User: A proline sits beside a phenylalanine in a loop of ribosome-binding factor A from a Rhodothermaceae bacterium, and a 67-residue minibinder is modelled against that loop and the nearby helices.

The target is: MSVRTQRVAKLMHREIAGILAREFPDKSMVTVIGARVTRDLSIAYVDVSILVDSTEERQDIFDTLVEHSAAIRKLLAQRIRHQMRAVPSIRFSLDNSQETGRKIDLLLDRIKEQKNNK

The starting binder is: HFSLFFFFLRRLFELRLRRIKREKGDKGKLTEKTIERLLKELERVYEKGGREASLRYKERILKEVSQ

Folding the sequences together gives this model.
């Protein structure tokens, strides 16, 4: 990854995180985990984590975020118009690492239980 | 005509109301009609008082319906 694409990815991460923090009513609900950009700077891939108790609510909030990605891009353009002539399209991905960690913990608990029974 | 903030606020409020409705079941007073009326009132509060008023309204109602 080039120095330019690394610099743009960091800019995307920072600015999109700021937009989401301002526009979501709960500041901690949505966290930008990472951002990367295509070499031609046309697309920004943005990974988010959504901190809610329910998988159904997490997916619903994510779908709402995706539905409004064009509006988020407009806000991004307003913030960075001095730094970039063209603003990347935003593609969001939902990070489920918290759910994966719970599955691993449950598996480890089952292995521990089986070991005790042998 | 409505800001991105309001769309996220409205959706979050709706999700929380429906969670409470599900948890209280038939014993609660929180019906689908009541949820729709609360969402419409949130819109009016936002139009008159902006972000701050709408956040206070949401928190007040969620407290009341959770009791």
């Amino acid at each position: 990854m080039s120095v330019r694409t690394q610099r743009v990815a960091k800019l995307m991460h920072r600015e999109i995180a700021g937009i989401l923090a301002r526009e979501f009513p709960d500041k901690s609900m949505v966290t930008v985990i990472g951002a990367r950009v295509t070499r031609d700077l046309s697309i920004a891939y943005v990974d988010v984590s959504i901190l809610v108790d329910s998988t159904e609510e997490r997916q619903d909030i994510f779908d709402t975020l995706v539905e409004h990605s064009a509006a988020i891009r407009k806000l991004l353009a307003q913030r960075i118009r001095h730094q970039m002539r063209a603003v990347p399209s935003i593609r969001f991905s939902l990070d489920n690492s918290q759910e994966t960690g719970r599955k691993i913990d449950l598996l480890l608990d089952r292995i521990k239980e089986q070991k005790n029974n042998k | 005509h409505f800001s991105l903030f309001f769309f996220f606020l409205r959706r979050l409020f709706e999700l929380r109301l429906r969670r409470i409705k599900r948890e209280k079941g038939d014993k609660g007073k929180l019906t689908e009609k009541t949820i729709e009326r609360l969402l419409k009132e949130l819109e009016r509060v936002y139009e008159k008082g902006g972000r701050e008023a709408s956040l206070r309204y949401k928190e007040r109602i969620l407290k009341e319906v959770s009791q």

How do they meet?

Expert: The binder's first helix lies across that proline, target P25, and reaches from target D60 to H68, while its third helix meets target R22, E23 and P25. All structures and effects of edits here are computed predictions, not measurements. Each step edits the best binder so far, called the template.

User: What happens with L to D at position 4 and F to Q at position 8?

Expert: The variant is predicted to bind far more weakly, so the template stays. In the first helix, binder L4 rests on target E23, H68 and I72, and binder F8 on target E23, F24, T64 and L65. With polar replacements, no reliable arrangement emerges. Lost hydrophobic packing is the likely cause, though the two edits cannot be separated here.

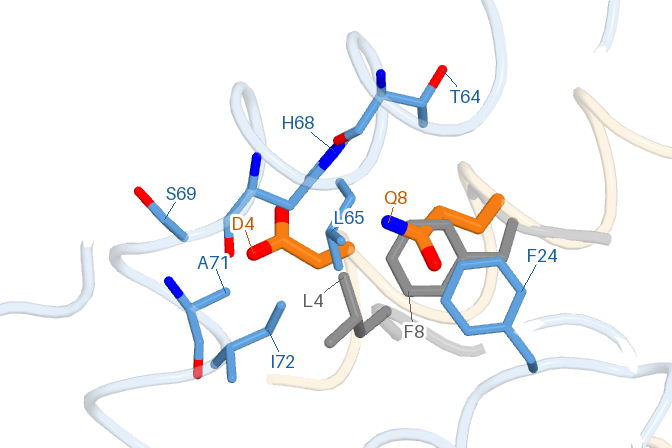
L to D at position 4 and F to Q at position 8, overlaid on the template's pose, with old side chains gray, new ones orange and target residues, including F24, L65 and I72, blue. Each close-up shows one of several predicted models, with close polar atoms joined by dashes; a bond that most other predictions lack is treated as absent in the text.

User: And F to R at position 7?

Expert: Tighter binding is predicted, and this becomes the template. Both side chains lie against target H68, but binder F8 now also reaches target P25, and binder L12 gains target F24 and T64. A polar residue may suit this spot on the first helix, letting its neighbours settle closer.

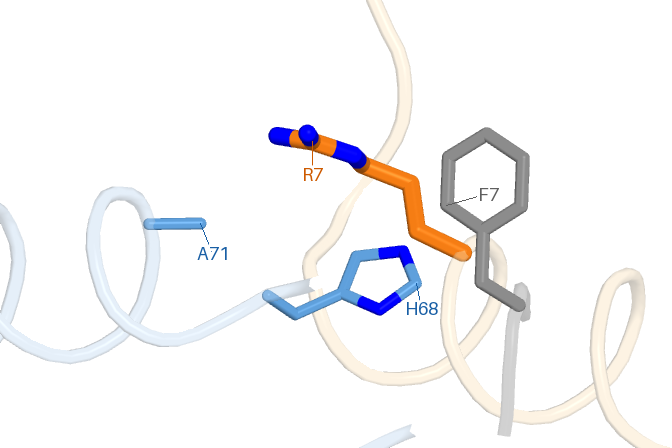
F to R at position 7, beside target H68 and A71.

User: What about F to W at position 8 with L to E at position 9?

Expert: This pair is predicted to bind much more weakly and is dropped. Binder F8 fits among target residues including F24, L65 and I72, and binder L9 covers target P25; the variant cannot be placed with confidence. Tryptophan may be too bulky, glutamate may suit the proline's nonpolar ring poorly, or both.

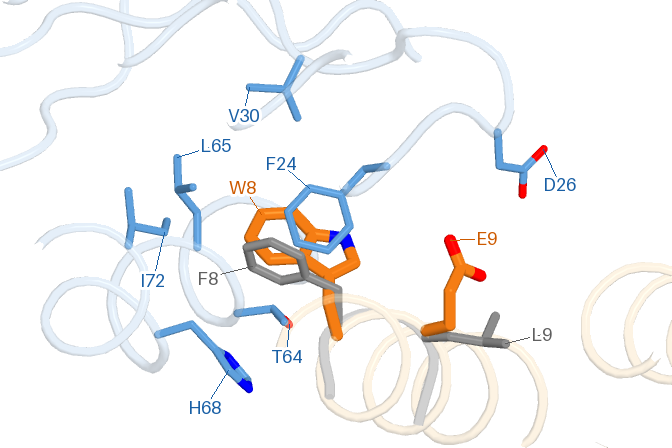
F to W at position 8 and L to E at position 9, with target F24, D26, L65 and H68.

User: How do F to S at position 5 and R to E at position 51 fare?

Expert: Together they weaken predicted binding, so neither is kept. Binder S5 retains the backbone hydrogen bond to target E23 but loses the ring's contact with target P25. In the third helix, binder E51 gives up arginine's salt bridge to target E23 and its hydrogen bond to the backbone of target R22. Binder F8 and L9 also slip off the proline.

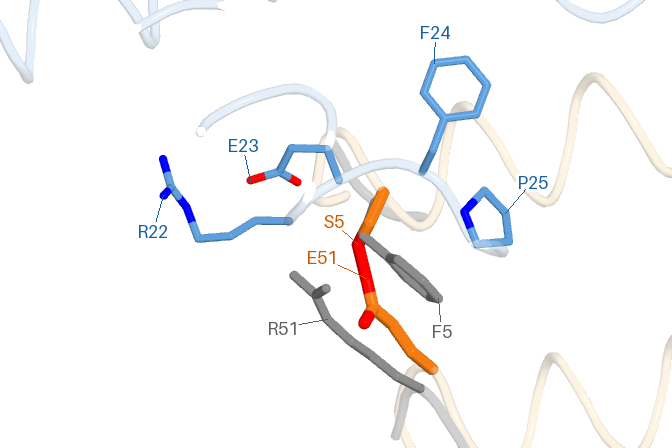
F to S at position 5 and R to E at position 51, with target R22 through P25.

User: What does L to N at position 4 do alone?

Expert: It is predicted to make the design bind far more weakly, and the template stands. Leucine nestles against target E23, H68, I72 and L75, whereas asparagine yields no dependable complex. The two are similar in size, which suggests that this patch needs hydrophobic character.

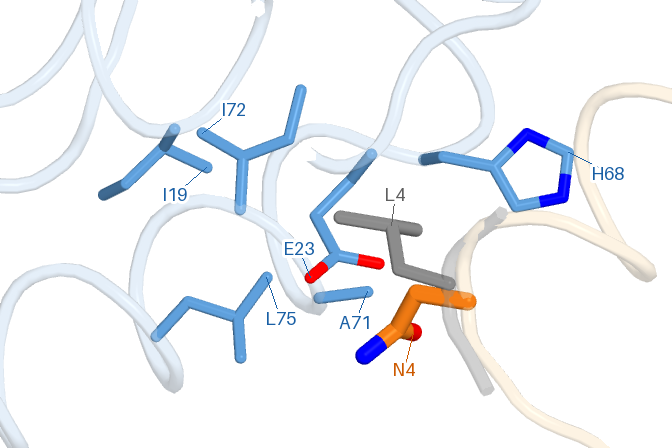
L to N at position 4, with target E23, H68, I72 and L75.

User: Suppose the edits are L to R at position 4 and R to E at position 11?

Expert: Predicted binding is again far weaker, and both are discarded. In the template, binder L4 covers its hydrophobic patch, while binder R11 touches target T64 and pairs with target E67. The variant finds no convincing pose. Burying a charge at position 4 and facing an acid with another acid at position 11 could each contribute.

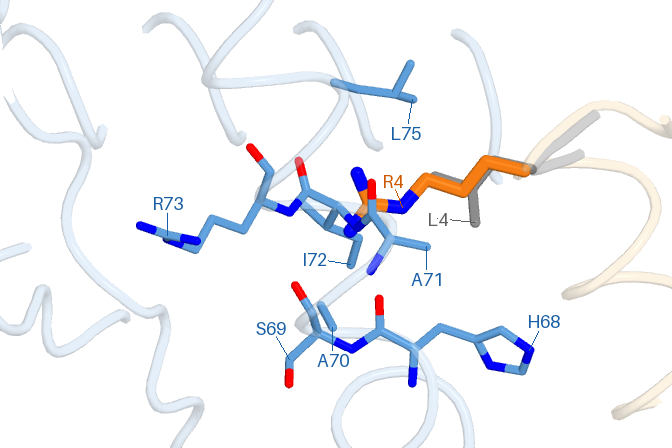
L to R at position 4, overlaid on the template's pose near target H68, I72 and L75.

User: And R to S at position 51?

Expert: That design is expected to bind more weakly and is set aside. Serine keeps neither of arginine's links to target R22 and E23, probably because it is short and uncharged. The salt bridge from binder K58 to target D26 also disappears.

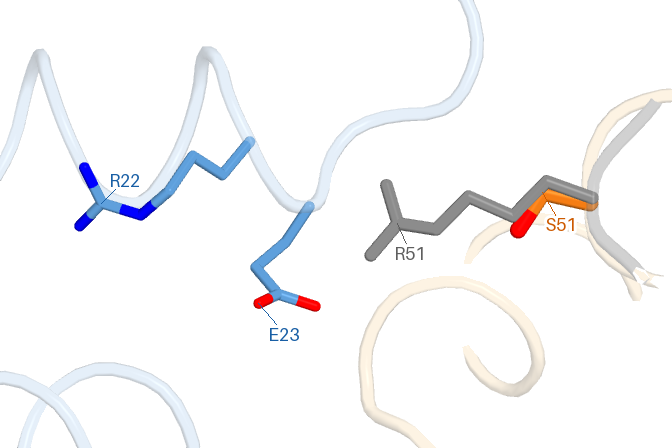
R to S at position 51, with target R22 and E23.

User: What follows from R to M at position 16?

Expert: Weaker binding is predicted, so arginine stays. From the first helix it forms a salt bridge with target E57, which neutral methionine cannot make. Binder R19 picks up that partner, but binder L4 and F8 lose some packing, and the rearrangement apparently does not compensate.

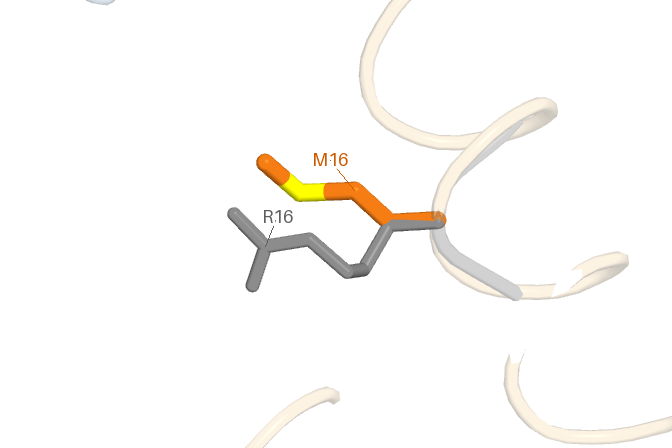
R to M at position 16, with the old binder overlaid on the new pose.

User: How about R to N at position 7?

Expert: It is predicted to bind about as tightly, and the template keeps arginine. Asparagine still leans on target H68, although some contacts shift elsewhere. The earlier gain at this position therefore seems not to require a positive charge.

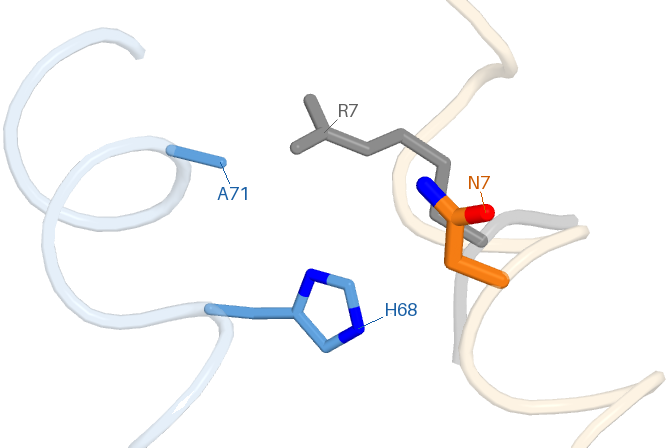
R to N at position 7, beside target H68 and A71.

User: What comes of L to V at position 9 with L to A at position 12?

Expert: The prediction is much weaker binding, so both leucines remain. Each touches target P25, and binder L12 also meets target F24, I61 and T64. With shorter side chains, the binder has no trustworthy placement. They may leave gaps, and valine also favors helices less, but this step isolates neither edit.

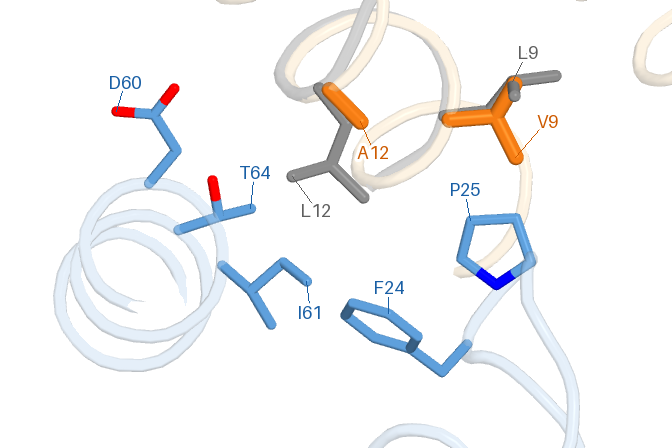
L to V at position 9 and L to A at position 12, overlaid on the template's pose near target F24, P25 and I61.

User: And L to K at position 15?

Expert: This variant is predicted to bind far more tightly and becomes the template. Lysine preserves leucine's contact with target D60 and adds a salt bridge to target E67. This part of the first helix faces an acidic surface, which plausibly prefers a long, positively charged side chain.

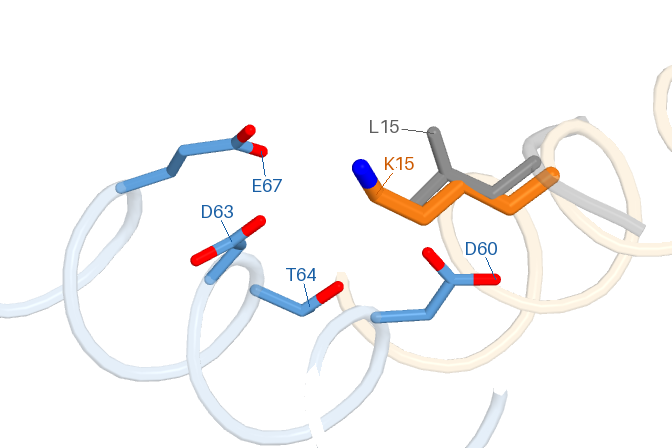
L to K at position 15, with target D60, D63, T64 and E67.

User: What does L to M at position 9 do?

Expert: It weakens predicted binding and is not carried forward. Methionine sits on target P25 as leucine does, while binder F5 gains target F24 and binder R19 loses target E56. These contacts do not clearly explain the result.

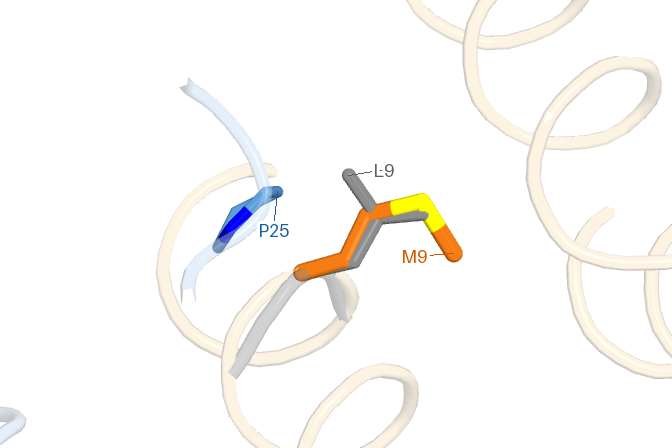
L to M at position 9, beside target P25.

User: How does L to V at position 62 fare?

Expert: Predicted binding is essentially unchanged, and the template stays. Neither side chain at this third-helix position makes lasting contact with the target.

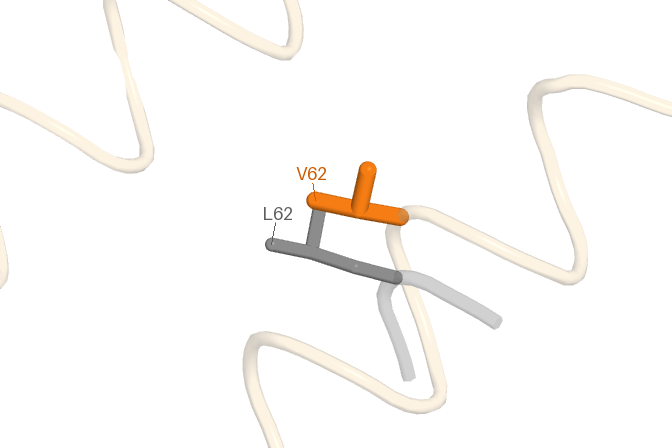
L to V at position 62 of the binder.

User: And L to M at position 55?

Expert: The design is expected to bind about equally well, so leucine is retained. A glancing contact from the third helix to target P25 gives way to an equally faint one with target D26, suggesting a peripheral role.

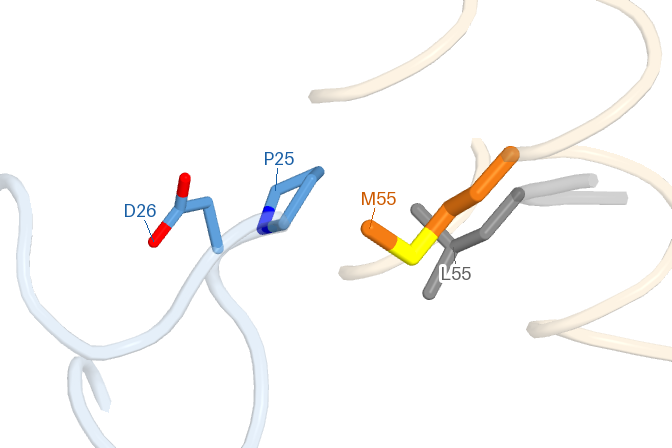
L to M at position 55, with target P25 and D26.

User: What about K to D at position 15?

Expert: With aspartate, the design is predicted to bind far more weakly, and lysine stays. The salt bridge to target E67 vanishes, and a negative charge now sits close to target D60. Binder R11 and L12 lose some packing too. Electrostatics would explain why lysine outperforms both leucine and aspartate here.

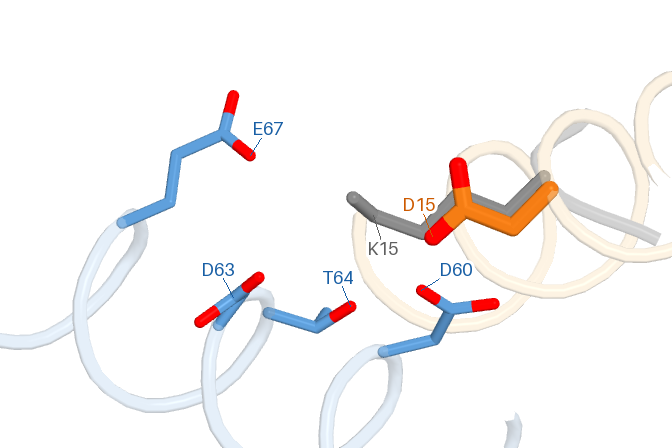
K to D at position 15, with target D60, D63, T64 and E67.

User: What happens with F to M at position 2 and K to R at position 58?

Expert: The pair is predicted to bind more tightly, and both edits enter the template. Binder position 2, in a loop, has no stable target contact before or after. Binder position 58, in the third helix, pairs with target D26 either way. Arginine might offer better hydrogen-bond geometry, but the contacts do not show which edit helps.

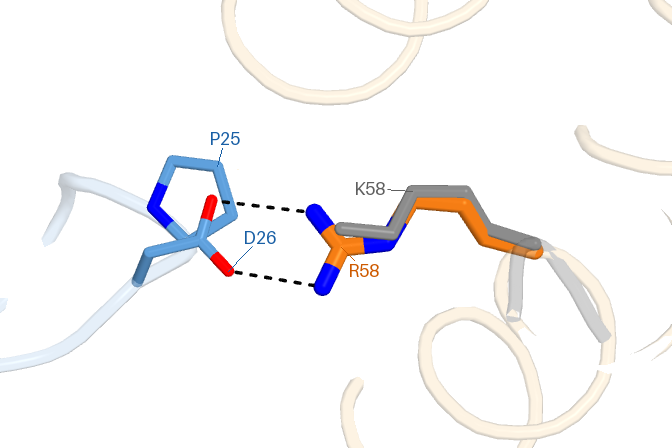
K to R at position 58, with target P25 and D26.

User: And F to Y at position 8?

Expert: Tyrosine gives weaker predicted binding, so phenylalanine remains. The new side chain hydrogen bonds to the backbone of target L65 and keeps much of the packing, but loses target L20, E23 and I72. Accommodating the hydroxyl probably shifts the ring within its largely hydrophobic pocket, costing more than the bond returns.

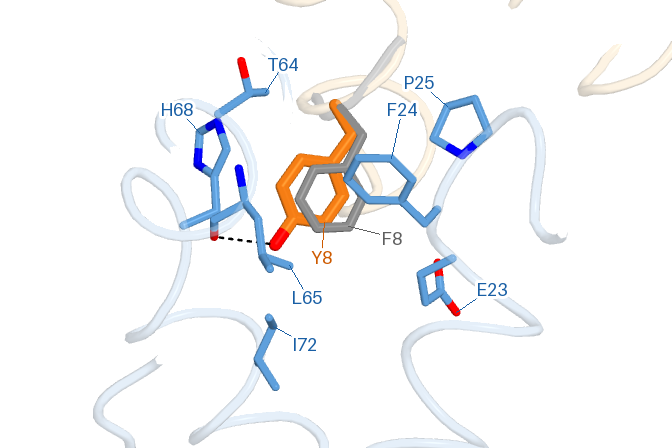
F to Y at position 8, with target E23, F24, L65, H68 and I72.

User: How about R to Y at position 19?

Expert: This one is predicted to bind more weakly and is dropped. Arginine reaches from the first helix to form salt bridges with target E56 and D60, whereas tyrosine merely rests against target E56. Losing the positive charge is the likely reason.

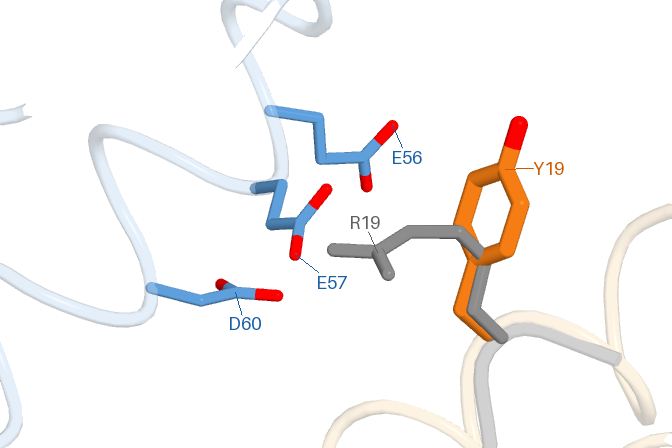
R to Y at position 19, with target E56, E57 and D60.

User: What does F to L at position 5 do?

Expert: Binding is predicted to weaken, leaving the template as it is. Leucine keeps the backbone hydrogen bond to target E23 and the packing against target E23 and P25. However, binder R51 leaves target R22 and E23 for the proline, and binder F8 loses target L20. The aromatic ring may help hold these neighbours in place.

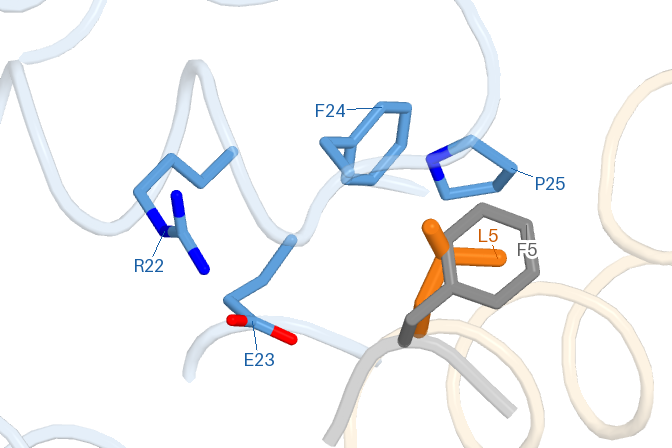
F to L at position 5, with target R22 through P25.

User: Which design comes out best, and what does this target want?

Expert: The best carries F to M at position 2, F to R at position 7, L to K at position 15 and K to R at position 58. It is predicted to bind far more tightly than the start, with a confidently modelled interface.

Its sequence is: HMSLFFRFLRRLFEKRLRRIKREKGDKGKLTEKTIERLLKELERVYEKGGREASLRYRERILKEVSQ

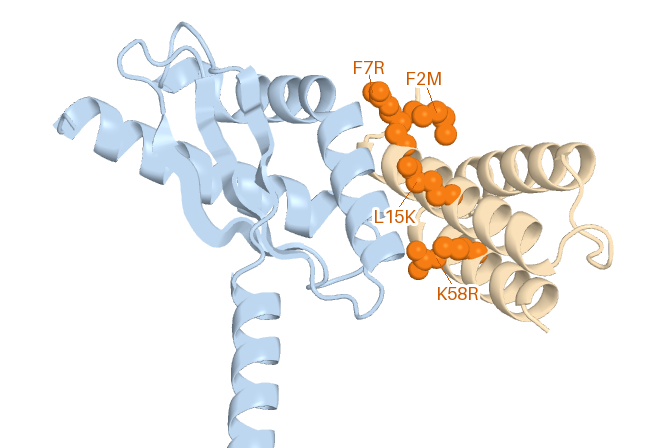
The final complex, with the target pale blue, the binder pale orange and side chains that differ from the start as orange spheres.

The predictions favor a hydrophobic face on the binder's first helix: L4 against target I72 and L75, F8 in the pocket around target F24 and L65, F5 and L9 over target P25, and L12 against target I61 and T64. They disfavor a polar residue at position 4, and even conservative replacements at positions 5, 8 and 9.

Around that face, they favor positive side chains opposite the target's acids. Binder K15 brings the largest predicted gain and lies against target D60, although its bridge to target E67 is absent from the final model, where binder R11 holds that partner. Binder R16 and R19 engage target E57, E56 and D60, while binder R51 and R58 pair with target E23 and D26. Removing or reversing the charges tested weakens predicted binding. There appears to be more freedom at binder position 7, where arginine and asparagine serve alike, and at positions 55 and 62, which tolerate the hydrophobic swaps tried.